# Side-chain changes in a minibinder against diamine N-acetyltransferase

Target, diamine N-acetyltransferase: MTTIQRAIPEQAAELTTLTIAAKRHWNYSEKWIQIWLPLLTISPEYIRENETWAAVQNGRCIAYYSLKSDSEFLWLDNLWVLPEFMGQGIGRELFHHALERSRALGAATLKIESDPNAQSFYEKMGARKVGEQHTEVDGQPRMLPLMKIGL

Starting binder: SNYYAKLTKKELIETLRELLRILYKDDKEADEIVDQIEKQIKKKKMSHDSVYFTIYVIVKYALPVNGSDDLSDEDYDKVQDFLDSYDEFMKEQR

All structures and binding outcomes here were predicted by computation, not measured.

## Helices 2 and 3 along target residues 31–39

Round 1 made the change T54H in binder helix 3, where the threonine rested against target P38. With T54H, the binder was expected to bind far less tightly, and the starting design remained the running best. The variant could not be placed reliably on the target, so its contacts were unknown. A histidine ring may have been too bulky for the space.

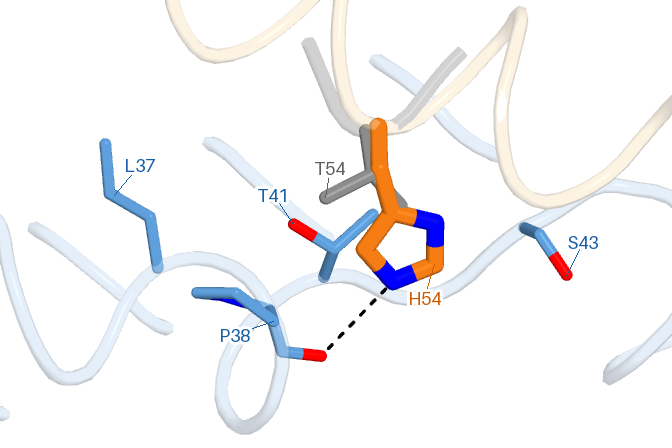
T54H, with the old side chain in gray, the new one in orange and target L37, P38, T41 and S43 in blue. Here and below, any dashes link polar atoms that lie close in one sampled model; the text follows the consensus of the predictions, so the two can differ.

Round 2 tried E32S in helix 2, where the glutamate formed a salt bridge with target K31. E32S made predicted binding stronger and was carried forward. The serine only grazed target K31 and D138, so the contacts did not explain the gain. An exposed salt bridge can be worth little, however, because water already solvates both charges well.

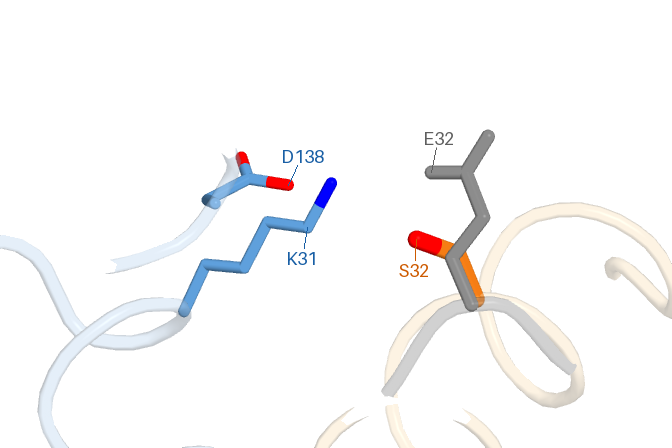
E32S beside target K31 and D138.

Round 3 concerned Q40L in helix 2. The glutamine lay against target I35, P38 and L39 and hydrogen-bonded to the I35 backbone. The change helped modelled binding and was kept. Leucine gave up the hydrogen bond but touched the same residues, and binder I41 now reached target P38. This nonpolar patch probably suited a hydrocarbon side chain better than an amide.

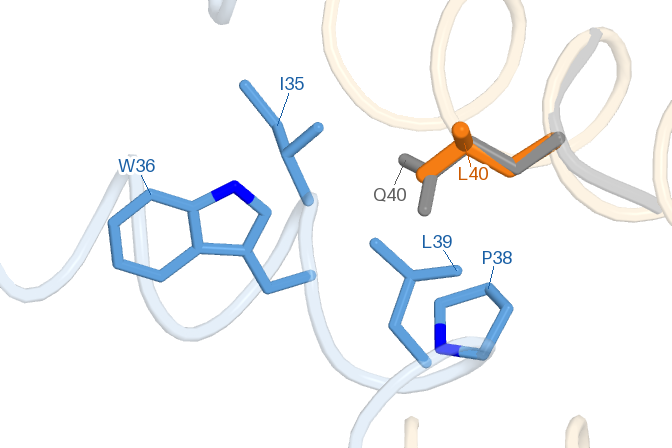
Q40L with target I35, W36, P38 and L39.

Round 4 introduced K44F one turn farther along, where the lysine leaned on target L39. The prediction for K44F was a large loss, and it was dropped. Phenylalanine still touched target L39, but binder I41 lost contact with target P38. The rigid ring may have disturbed the neighboring packing.

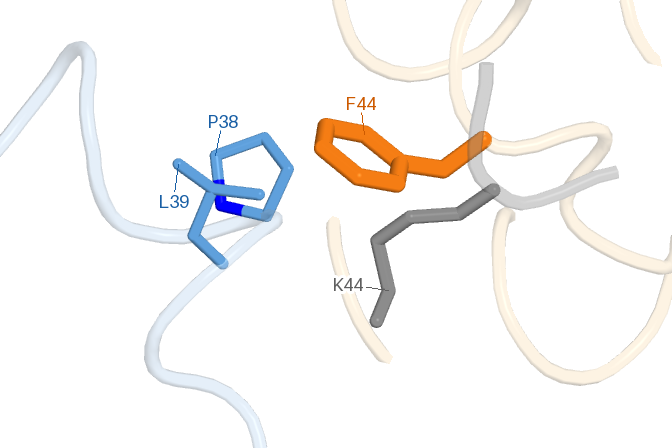
K44F beside target P38 and L39.

Round 5 replaced the same lysine, still against target L39, through K44Q. Next to the running best, this variant was predicted to bind about equally well, and K44 stayed. Glutamine kept the L39 contact, while binder M46 and I58 came against target P38. A slim, flexible side chain apparently fitted here, with or without a charge.

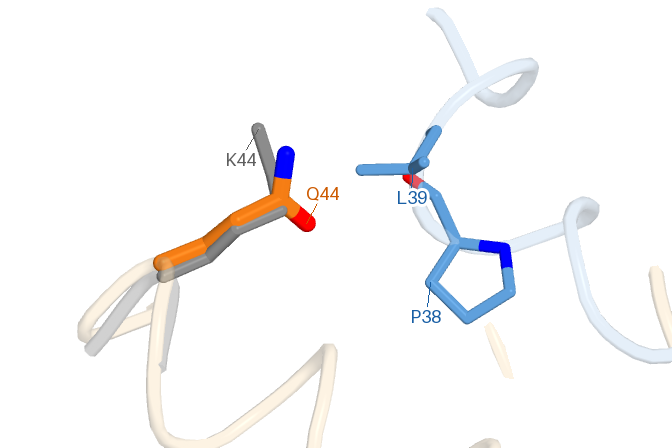
K44Q beside target P38 and L39.

## The middle of helix 3

Round 6 tested V57R, at a valine that touched target T16. With V57R, the modelled association seemed to deteriorate, so valine was retained. Arginine kept that contact and hydrogen-bonded to target T17. Target Q34 gained a hydrogen bond with the backbone of binder I58 but lost its packing with binder Y24. Accommodating a long, charged side chain probably cost more than the new bonds returned.

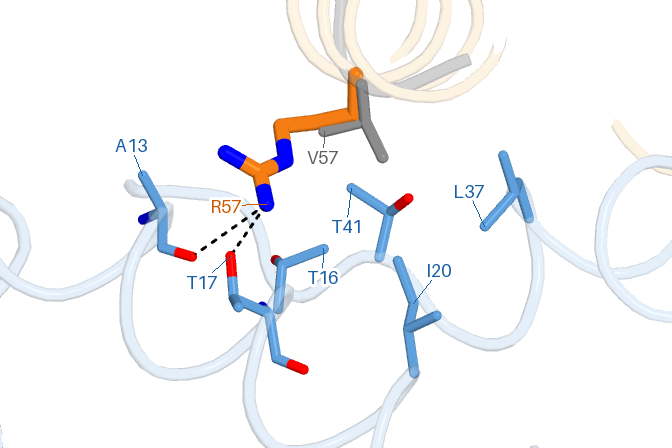
V57R among target A13, T16, T17, I20, L37 and T41.

Round 7 made the change I58S, where the isoleucine sat against target L37. With I58S, the binder was expected to bind more tightly, and it became the running best. The serine's backbone hydrogen-bonded to target Q34. Binder I33 and F53 gained contacts with target Q34 and I42, respectively, and binder T54 hydrogen-bonded to target T41, although binder Y61 let go of target R24. Since the new contacts did not involve the serine's hydroxyl, its smaller size may simply have let the helix settle differently.

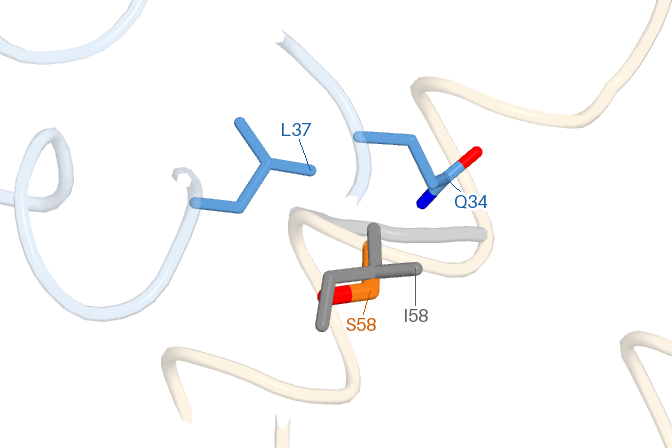
I58S near target Q34 and L37.

## The rim of the interface

Round 8 tried M90A in helix 4, where the methionine touched target P44. M90A left predicted binding about the same and was not adopted in this round. Alanine made no lasting contact with the target, which suggested that the methionine's contact had contributed little.

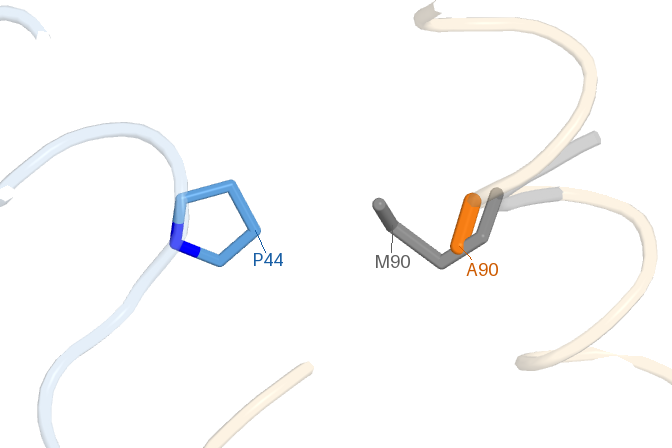
M90A near target P44.

Round 9 turned to E29R in helix 2, at a glutamate that only brushed target K31. The change hurt predicted binding severely and was rejected. No dependable bound arrangement emerged, so contacts could not explain the loss. One possibility was repulsion between the new positive charge and target K31.

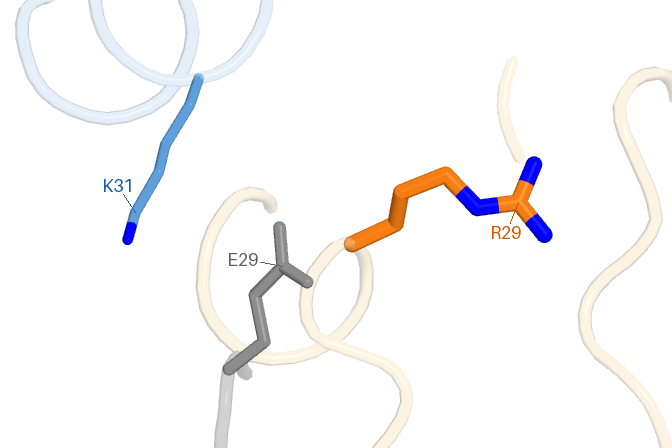
E29R laid onto the earlier design's pose, near target K31.

Round 10 introduced L20M in helix 1, where the leucine scarcely reached target Q34. The computed verdict was essentially no change, and leucine stayed. Methionine made fuller contact with target Q34, but the cost of ordering its flexible side chain may have offset any benefit.

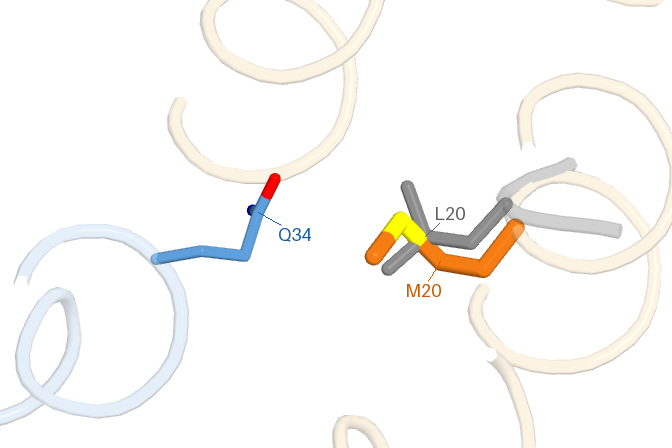
L20M beside target Q34.

Round 11 tested S50D in helix 3, where the serine hydrogen-bonded to target S43 and E45. Compared with the running best, the variant was predicted to bind about as well, and it was set aside. Aspartate kept the bond to target S43 but brought its negative charge close to target E45. A stronger, charged hydrogen bond may have balanced that repulsion.

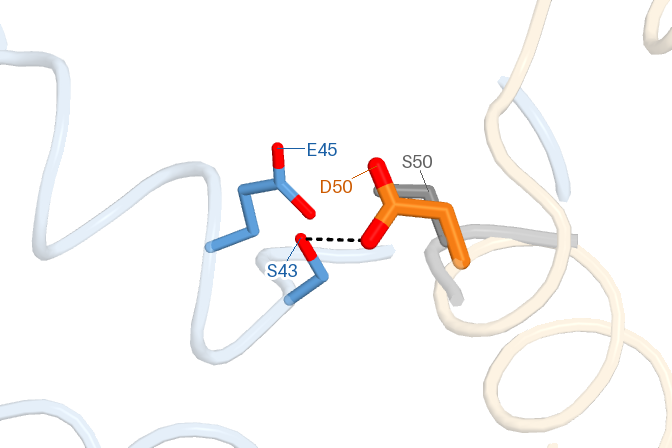
S50D with target S43 and E45.

Round 12 combined P64E in helix 3 with M90A. The proline had no consistent target contact, while the methionine touched target P44. With both changes, the modelled association seemed to improve, and both were carried forward. Binder E64 formed a salt bridge with target R24, while A90 had no stable partner. Binder Y61 also regained its packing against target R24, and binder F53 reached target A13. Because M90A alone had been neutral on the same running best, P64E was the likely source of the gain, perhaps through both charge pairing and removal of a proline from a helix.

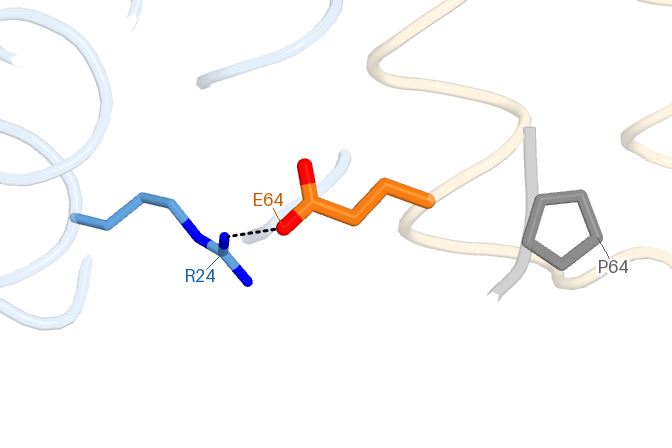
P64E beside target R24.

## Around target P38 and out to the edges

Round 13 made the change I41R in helix 2, where the isoleucine rested on target P38. With I41R, the binder was expected to bind about as tightly, and isoleucine was retained. Arginine held no persistent target contact, implying that the packing at this position was dispensable.

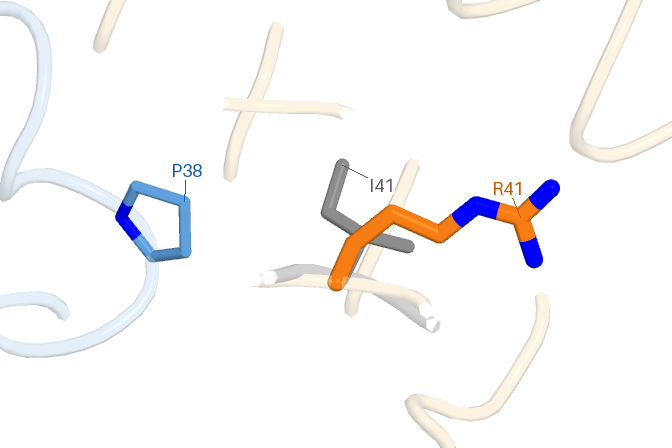
I41R near target P38.

Round 14 tried R94Y at the binder's C-terminus, where the arginine lightly touched target E10. R94Y made no appreciable difference to predicted binding and was not kept. Tyrosine lay against target P9 and E10, but contacts from a presumably mobile chain end may have added little.

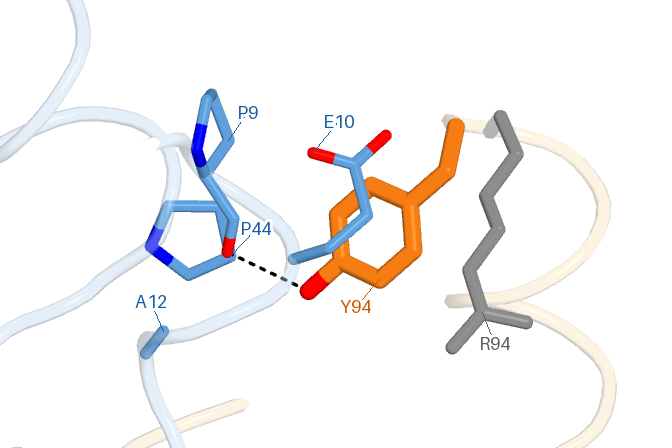
R94Y with target P9, E10, A12 and P44.

Round 15 concerned T54N. By now, the threonine touched target P38 and T41 and hydrogen-bonded to the latter. The change neither helped nor hurt modelled binding noticeably, and threonine stayed. Asparagine preserved the P38 contact and the T41 bond, and added a hydrogen bond to the backbone of target L37. Binder M46 reached target P38, while binder V57 lost target T41. Taken with T54H, this suggested a site with room for a small polar group but not a ring.

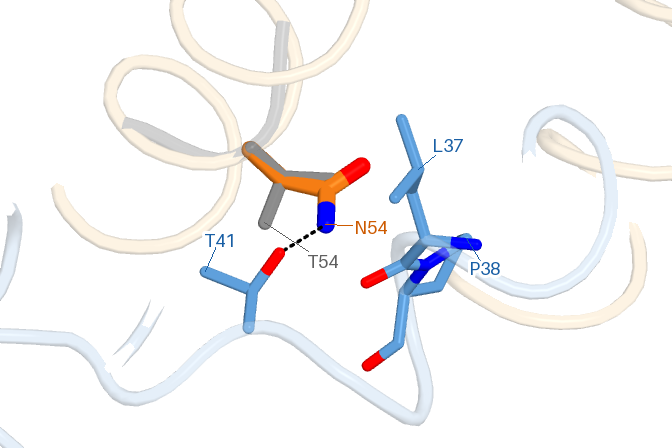
T54N among target L37, P38 and T41.

Round 16 paired I37R in helix 2 with E64R. The isoleucine nestled against target I35 and P38, and the glutamate formed the salt bridge with target R24. The prediction for the pair was a large loss, and both were discarded. Binder R37 hydrogen-bonded to the backbone and side chain of target Q34 and touched target L37 and P38, while binder R64 found no regular partner. Binder S32 and Y61 gained hydrogen bonds to target K31 and R24, respectively, but binder Y24 lost its packing with target Q34, and binder T54 lost its hold on target T41. A charge on the nonpolar patch and a reversed charge near target R24 were both plausible causes, and their effects could not be separated.

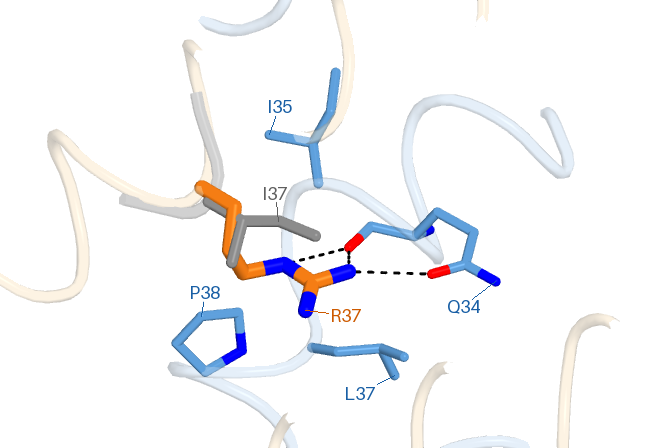
I37R among target Q34, I35, L37 and P38.

Round 17 tested I41T, again at the isoleucine resting on target P38. Next to the running best, this variant was predicted to bind about equally well, and it was not adopted. Threonine kept the P38 contact. As with I41R, the position appeared tolerant of a polar side chain.

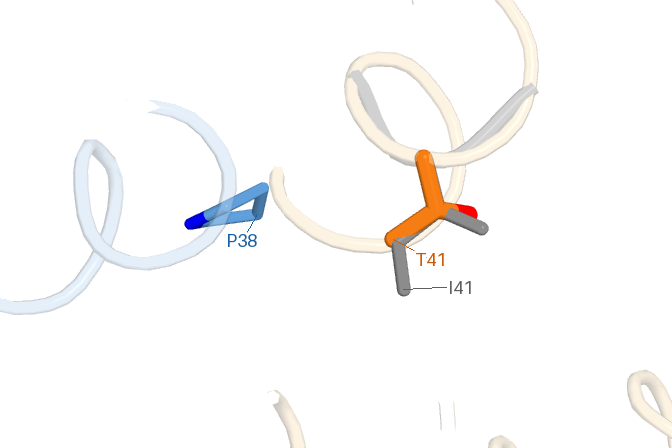
I41T beside target P38.

## The whole interface

The best design overall carried E32S, Q40L, I58S, P64E and M90A. It was predicted to bind far better than the starting design, and its interface was modelled with confidence.

Final binder: SNYYAKLTKKELIETLRELLRILYKDDKEADSIVDQIEKLIKKKKMSHDSVYFTIYVSVKYALEVNGSDDLSDEDYDKVQDFLDSYDEFAKEQR

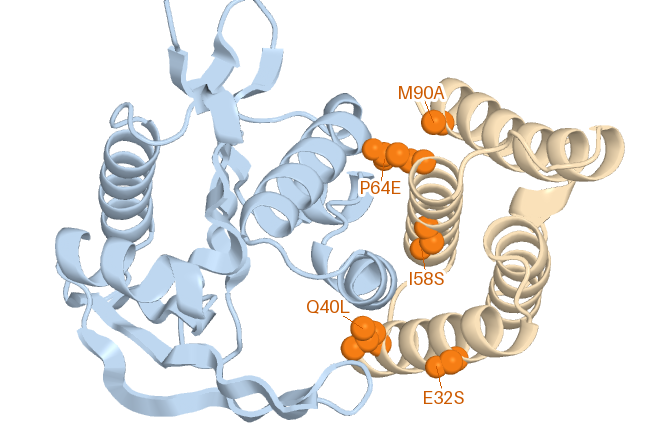
The final complex, with the target in pale blue, the binder in pale orange and the side chains that differ from the start as orange spheres.

The predictions favored nonpolar side chains over target I35, P38 and L39, supplied by binder L40 together with I33 and I37. On binder helix 3, they favored compact residues: threonine or asparagine at 54, valine over arginine at 57 and serine over isoleucine at 58. Binder F53 and Y61 made broad aromatic contacts on either side, although neither was varied.

Around this core, the predictions favored serine over glutamate at binder position 32, and a glutamate at 64 to pair with target R24. Hydrogen bonds linked binder Y24 to target Q34, binder Q36 to target D138, and binder S47 and S50 to target E45. Binder positions 20, 41, 50, 90 and 94 tolerated the changes tried, so an added contact did not by itself mean tighter predicted binding.

The predictions argued against rings at binder positions 44 and 54, arginine at 29 or 57, and arginines at 37 and 64 together.